Side-chain swaps in a nanobody against a Fido domain protein

The nanobody covered a mostly helical surface of its target, a Fido domain-containing protein from the Sinorhizobium/Ensifer group. There, charged side chains lay beside a nonpolar patch and a short loop. Every structure and binding effect described here came from computation, not measurement.

Target sequence: MKPISFDALVQAHDLTIKRHGGLPGIRDEGAIRGAIARPVNVALYEDDVTAGRLAAAVCVGIAKAYGFTDGNKRAALFALAMQLLILGFKLDASQKDTRDVIWAVADGNIGEAELAVWVDAHLLPTDH

Starting nanobody: QVQLVESGGGLVQAGGSLRLSCAASGFTFGIMWSGWYRQAPGKQRELVAAIWMGGSTIYADFVKGRFTISRGNAKNTVYLQMNSLSVEDTAVYYCATAIYLRDFDDHELYWGQGTQVTVSS

The predicted pose of the binder on its target:
């Protein structure tokens, strides 16, 4: 089980701040690194782990860690996509639905387990 | 301003079916997602099902395929078809609707007044 790159996530976050606005920077690096590690812990301690479960773990972890000054919801979207790509998948869902689902999860209206099931229902294997 | 009108609740015997509906009006920028939550006496309000404008749906684990959320031809109306009801489904059911804010990057969540569903054994 391979986690996403911290440096790659920070780079994606920097780009999204430039594009969409907000204050740059990291508020809590340890929280971000802890969130990135969540799928590794899920894979270690849970049985029958799915790609959706792993991707949801890092997504919710980043969204709720508040490790970036701004743009934590957008960073969570990137983290989900990056983790899925490492696992050999991409989402078969519109970018609008994907964003709006993640926003509902980040706001606490939809749970992490429900996100995992949704992700699993929308997996598309990547071509290599 | 924003109004959510719920209907379809009532008394039903175990194994029976009910269809809840919720119509949203008075919003300016559009619906992001709609959903149903429920609250039984002494319990916290919990998600039942949600539907996004692009057609994605999410169901709570306890639904186990028995309920179906759908959106009517008028995009402002959402339905919950509830089949194979059991006593454990007895609760007040609340419609929820997330409405986009002006910039479409954020939203505000609105709640209906609730409709009672009672399942008798």
């Amino acid at each position: 089980m391979k986690p996403i790159s911290f440096d790659a996530l920070v780079q994606a976050h920097d780009l999204t701040i430039k594009r969409h606005g907000g204050l740059p920077g990291i508020r809590d690096e340890g929280a971000i690194r802890g969130a990135i590690a969540r799928p590794v812990n899920v894979a270690l301690y849970e049985d029958d782990v799915t790609a959706g479960r792993l991707a949801a773990a890092v997504c919710v972890g980043i969204a709720k860690a508040y490790g970036f000054t701004d743009g934590n919801k957008r960073a969570a979207l990137f983290a989900l996509a990056m983790q899925l790509l490492i696992l050999g998948f991409k989402l078969d869902a519109s970018q609008k639905d994907t964003r709006d689902v993640i926003w509902a999860v980040a706001d606490g209206n939809i749970g992490e387990a429900e996100l995992a099931v949704w992700v699993d229902a929308h997996l598309l294997p990547t071509d290599h | 301003q924003v109004q959510l009108v719920e209907s379809g609740g009532g008394l039903v015997q175990a194994g029976g079916s009910l269809r809840l509906s919720c119509a949203a009006s008075g919003f300016t920028f559009g619906i992001m997602w709609s959903g149903w939550y429920r609250q039984a006496p002494g319990k916290q309000r919990e998600l039942v099902a949600a539907i996004w404008m692009g057609g994605s749906t999410i169901y709570a684990d306890f639904v186990k395929g028995r309920f179906t959320i759908s959106r009517g031809n008028a995009k402002n109306t959402v339905y919950l078809q509830m089949n194979s009801l059991s006593v454990e489904d007895t609760a007040v059911y609340y419609c929820a609707t997330a409405i986009y804010l002006r910039d479409f990057d954020d939203h505000e969540l609105y709640w209906g007044q609730g409709t009672q569903v009672t399942v008798s054994s």

Numbering runs sequentially along each chain, not by an antibody scheme. At the start, the binder's CDR2 lay across target D97, D100, V101, I110, E114 and W118, while CDR3 reached target R74, K96, R99, D100, W103 and D107. CDR1 rested on target D100, A104 and N109, and the framework met the target loop at N109 and I110.

1. F104I scored below the starting design. Binder F104, in CDR3, hydrogen-bonded to target R99 through its backbone, and isoleucine kept that bond. The swap traded a flat ring for a branched side chain, but the contacts did not explain the decline. It was not kept.

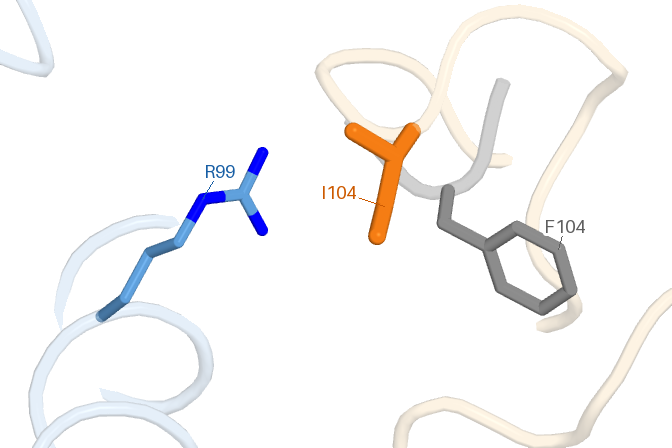
F104I beside target R99, with the old side chain in gray, the new one in orange and the target in blue. Each close-up shows one of several predicted models, with close polar atoms joined by dashes; only those that persist from model to model count as bonds in the text.

2. Y100V/L109H was predicted to weaken binding greatly relative to the start. In CDR3, binder Y100 had hydrogen-bonded to target K96 and D100 and rested against the latter, while binder L109 only grazed target N109. The variant could not be placed reliably on the target. Valine's side chain cannot make tyrosine's hydrogen bonds, a plausible cost, though the two swaps were not separated.

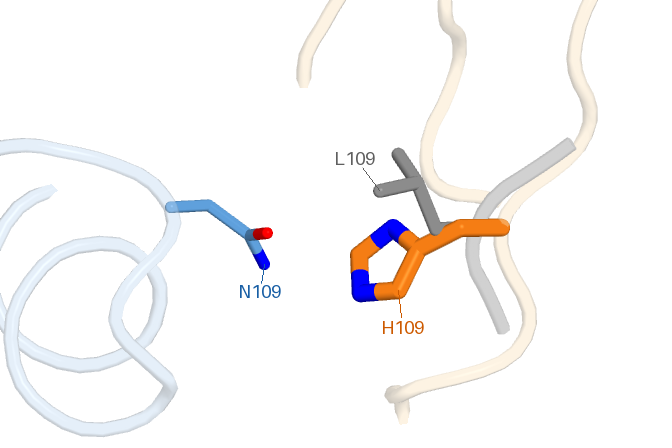
L109H near target N109, with the variant overlaid on the earlier design's pose.

3. With W33F/Y100K, the nanobody was far less likely to bind than the start, by the model. Binder W33, in CDR1, had lain against target A104 and N109, and phenylalanine offered less surface to cover them. Lysine removed the ring of binder Y100 and brought a positive charge near both target D100 and K96. No trustworthy complex emerged, and either swap could have been responsible.

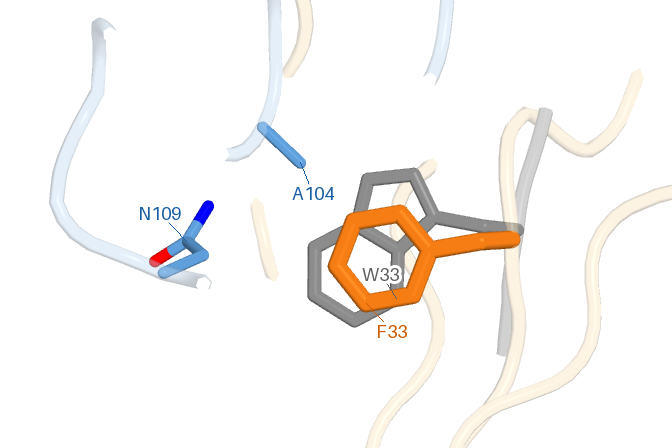
W33F with target A104 and N109.

4. W52Y/I58V, both in CDR2, badly underperformed the start in silico. Binder W52 had covered target D100, V101 and I110 and hydrogen-bonded to the backbone of D100. Binder I58 had sat against target I110, E114 and W118. Both swaps reduced the nonpolar bulk around target I110, but the variant's position was too uncertain to show what was lost.

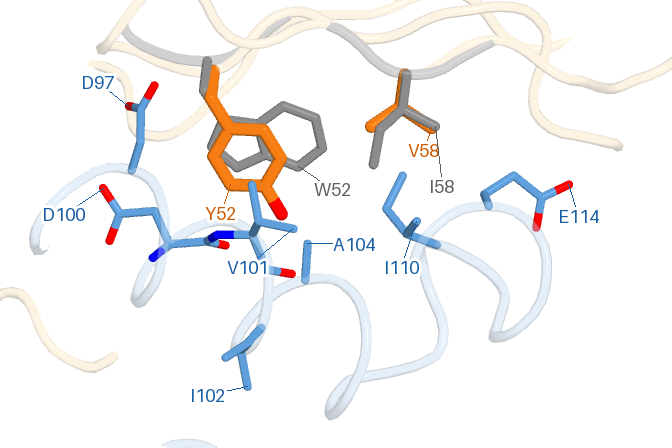
W52Y/I58V overlaid on the earlier design's pose, among target residues including D100, V101, I110 and E114.

5. I58V alone also scored far below the start. Valine is just one carbon shorter than isoleucine, yet the model found no dependable placement for this variant. The full reach of binder I58 was probably needed to fill the space among target I110, E114 and W118. Even a conservative swap can be costly where side chains fit closely.

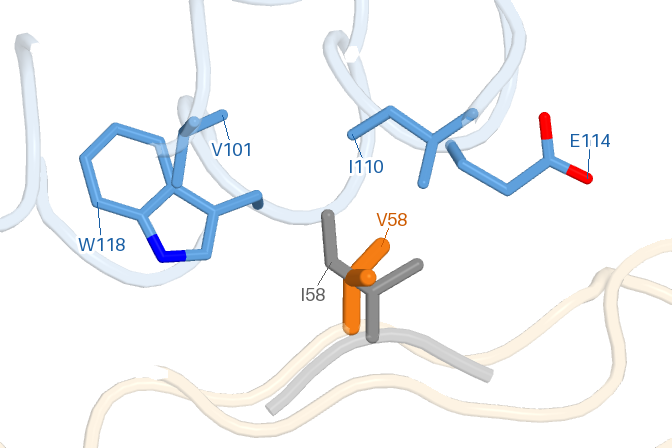
I58V with target V101, I110, E114 and W118.

6. Y100H was computed to be strongly unfavorable, and the start remained the best design so far. Histidine is aromatic and can hydrogen-bond, but it is shorter than tyrosine and may have been unable to bridge target K96 and D100. No reliable structure was available to check this. As a single swap, it did show that binder position 100 was sensitive by itself.

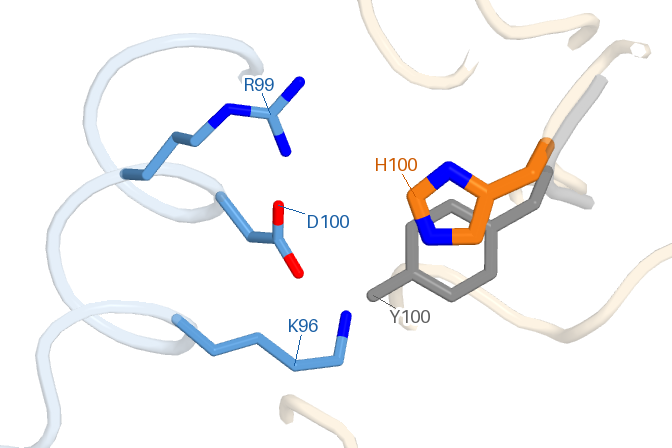
Y100H beside target K96, R99 and D100.

7. M32A/F104E outperformed the start in silico. In CDR1, binder M32 had pressed against target D100, which alanine hardly reached. Binder E104 kept the backbone bond to target R99 and added a salt bridge to target K96. Nearby, binder Y100 settled against K96, and binder H107 gave up its hydrogen bond to target D107 to bond with and lean on target D100. The new charge pair or the freed space may have helped, but neither swap was tested alone. Both were carried forward.

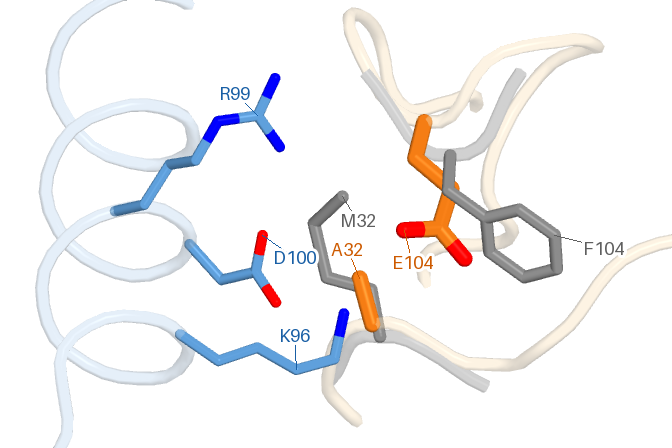
M32A/F104E with target K96, R99 and D100.

8. D105W was predicted to strengthen binding over the trial 7 design. Binder D105, in CDR3, had formed salt bridges with target R74 and R99. Tryptophan instead lay against target H20, R74, R99 and W103, keeping the backbone bond to W103, while a backbone bond from binder G55 to target D97 disappeared. Arginines offer flat faces and aliphatic stems as well as charge, so broad contact with a large ring probably outweighed the lost ion pairs. The swap joined the best design so far.

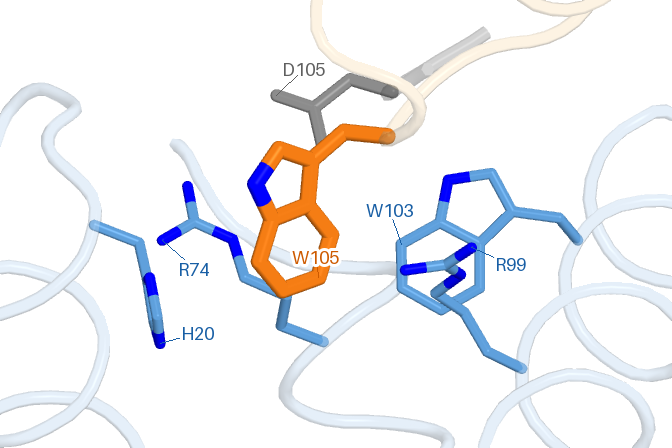
D105W among target H20, R74, R99 and W103.

9. M53S scored about level with the best design so far and was not adopted. Binder M53, in CDR2, had only brushed target D97, and serine made similarly faint contact with target K96, D97 and D100. The hydrogen bond from binder Y100 to target K96 and a salt bridge from binder D106 to target K73 were lost without evident cost. Position 53 appeared to contribute little.

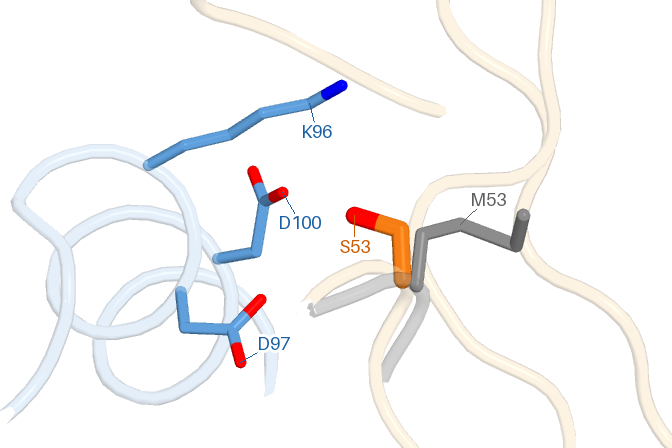
M53S near target K96, D97 and D100.

10. S56A left the nanobody much less likely to bind than the best design so far, by the model. Binder S56, in CDR2, had hydrogen-bonded to target D97 through both backbone and side chain, and nestled against D97 and target W118. The variant had no well-defined position on the target. Since alanine lacks only the hydroxyl, that group's bond to the aspartate was probably important.

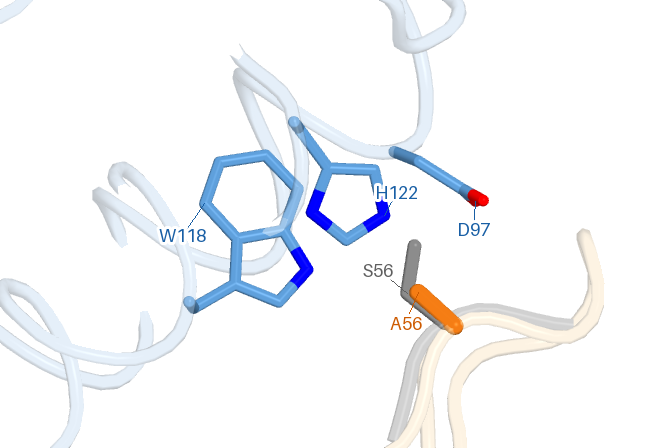
S56A with target D97, W118 and H122.

11. Y59N/Y100P scored far below the best design so far. Binder Y59, in CDR2, had made only glancing contact with target E114, whereas binder Y100 engaged target K96 and D100. Proline removed the aromatic ring and hydroxyl and may also have distorted CDR3. The complex could not be modelled with confidence, and the share due to Y59N stayed unknown.

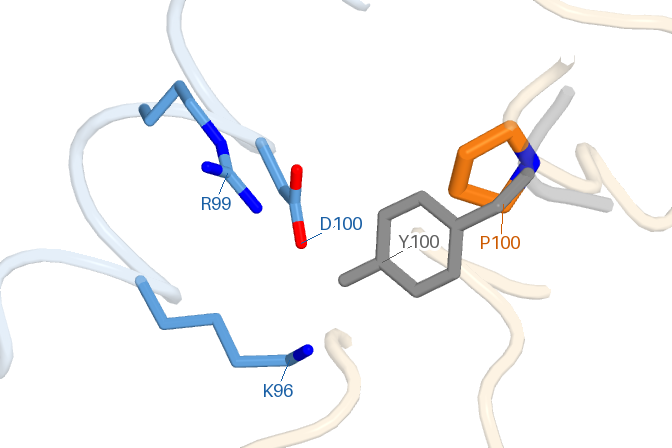
Y100P overlaid on the earlier design's pose, beside target K96, R99 and D100.

12. G55F/S56D was computed to be highly unfavorable against the best design so far. In CDR2, binder G55 had just skimmed target D97, while binder S56 bonded to it. Aspartate would put one negative charge beside another, and phenylalanine would add bulk where glycine had allowed a flexible backbone. With two swaps and no credible placement, both explanations remained inferences.

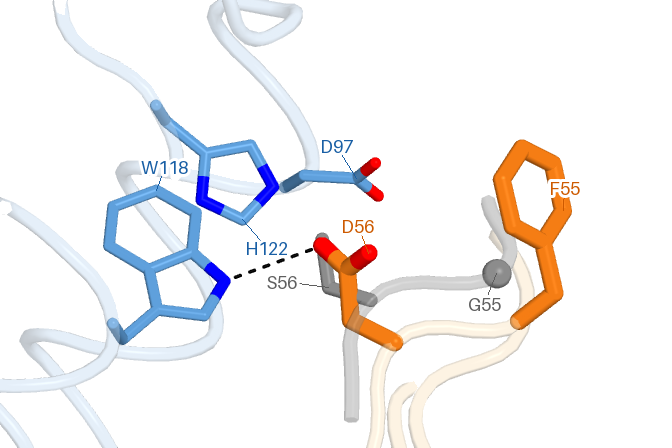
G55F/S56D with target D97, W118 and H122.

13. W33M was predicted to weaken binding sharply compared with the best design so far. The binder's tryptophan had spanned target A104 and N109, and the methionine variant gave no convincing arrangement of the two proteins. Methionine is nonpolar but narrow and flexible, which suggested that this site favored a broad, rigid surface.

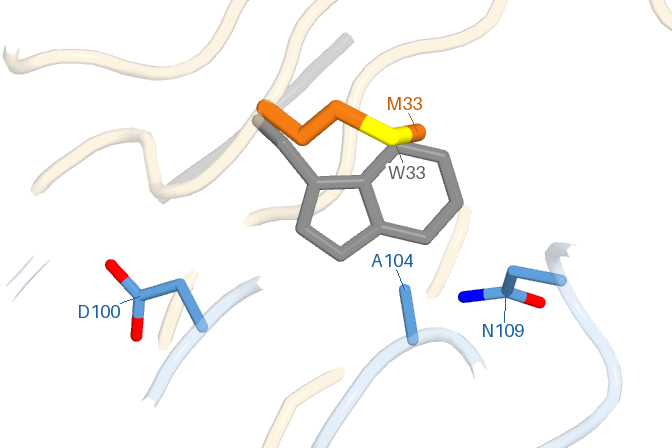
W33M near target D100, A104 and N109.

14. W52F outperformed the best design so far by a wide margin in silico. Phenylalanine gave up the hydrogen bond to the backbone of target D100, but stayed against target D100, V101 and I110 and added A104. Binder I58 also gained contact with target V101, while binder W105 lost its backbone bond to target W103. The smaller, wholly nonpolar ring seemed to let CDR2 fit the hydrophobic patch more closely. This swap was carried forward.

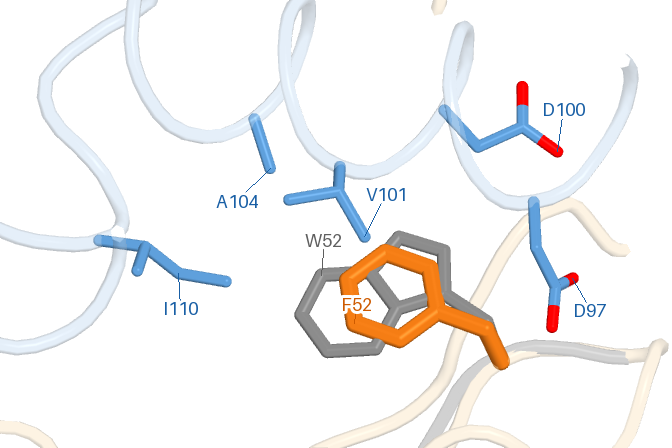
W52F among target D97, D100, V101, A104 and I110.

15. F52Y/G54R scored far below the trial 14 design. Binder F52 had occupied the nonpolar patch, and the backbone of binder G54 had bonded to target D97. Tyrosine added a polar group, and arginine, despite a charge complementary to D97, may have crowded the loop. The predicted complex was too uncertain to distinguish these effects.

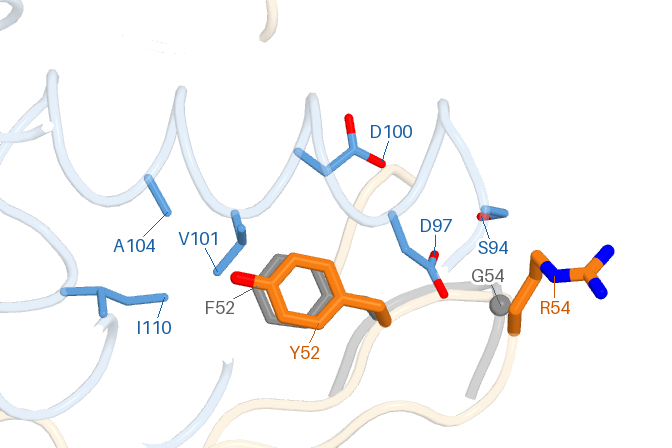
F52Y/G54R with target S94, D97, D100, V101, A104 and I110.

16. By the model, F52V was much less likely to bind than the best design so far. The binder's phenyl ring had touched target D100, V101, A104 and I110 at once, and with valine no reliable binding geometry was found. Valine preserved the nonpolar character but was presumably too short to span the patch.

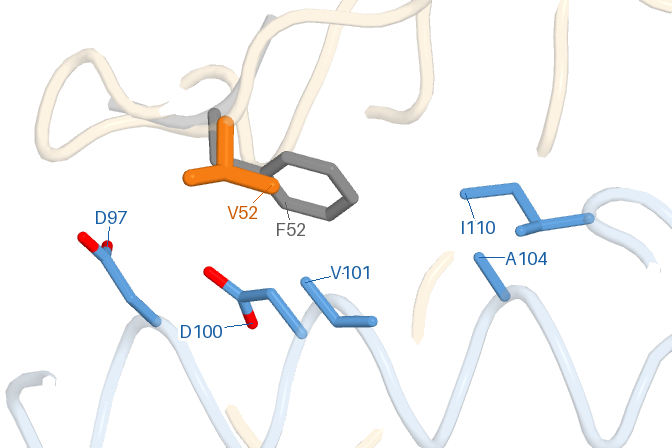
F52V beside target D97, D100, V101, A104 and I110.

17. F52Y alone was computed to be strongly unfavorable relative to the best design so far. Tyrosine still lay against target D100 and V101, but it lost target A104 and I110 and met D97 instead. Binder W105 regained its backbone bond to target W103, which did not compensate. The added hydroxyl probably fitted the nonpolar patch poorly and displaced the ring.

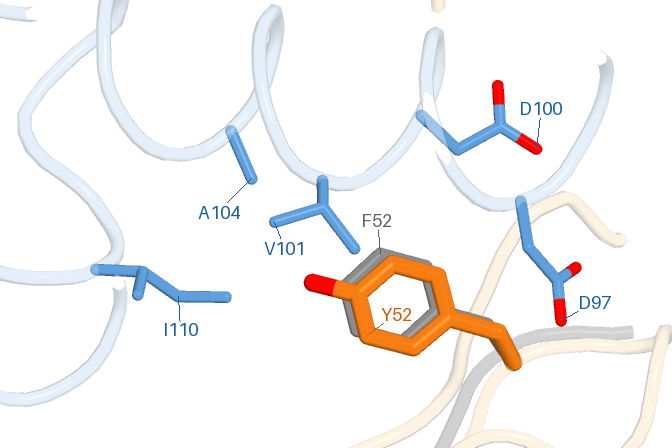
F52Y among target D97, D100, V101, A104 and I110.

18. D106P greatly underperformed the best design so far in silico. Binder D106, in CDR3, had hydrogen-bonded to target W103, whereas proline merely rested on it. Binder E104 lost its backbone bond to target R99, and binder H107 its hydrogen bond to target D100, although binder S56 gained one to target W118. Losses on both sides of the proline suggested that its rigid backbone had reshaped the loop.

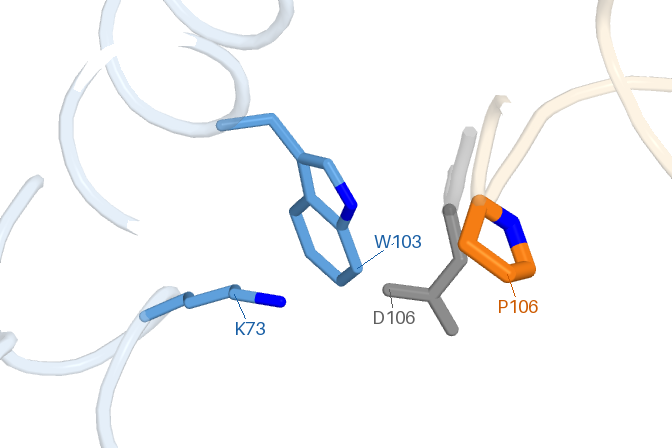
D106P with target K73 and W103.

The best design overall came from trial 14. It carried M32A/W52F/F104E/D105W, scored far above the start and had a confidently predicted interface.

Final nanobody: QVQLVESGGGLVQAGGSLRLSCAASGFTFGIAWSGWYRQAPGKQRELVAAIFMGGSTIYADFVKGRFTISRGNAKNTVYLQMNSLSVEDTAVYYCATAIYLRDEWDHELYWGQGTQVTVSS

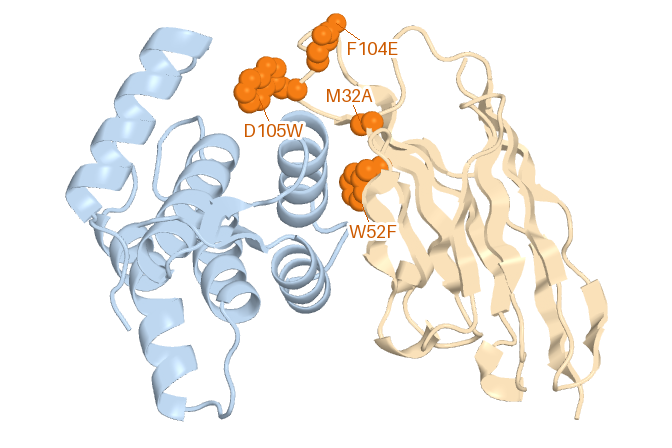
The whole final complex, with the target in pale blue, the binder in pale orange and the side chains that differ from the start as orange spheres.

The predictions favored close nonpolar packing over target V101, A104 and I110. On the binder, that meant phenylalanine at 52, isoleucine at 58 and tryptophan at 33, with framework Y37 and L47, never varied, against the target loop. They also favored well-placed hydroxyls: binder S56 for target D97, and binder Y100 for target K96 and D100. At binder position 105, tryptophan lying on target R99 and W103 was preferred to aspartate. Binder A32 and E104 were favored as a pair, although the salt bridge from E104 was not among the final contacts.

The predictions argued against valine or tyrosine at binder position 52, a shorter side chain at 58, methionine at 33, removal of the hydroxyl at 56, replacement of Y100 and proline at 106. Bulky residues at binder G54 and G55 were also suspect, though tested only alongside other swaps. On this surface, predicted binding seemed to depend on the exact size and shape of a side chain as well as its chemical class.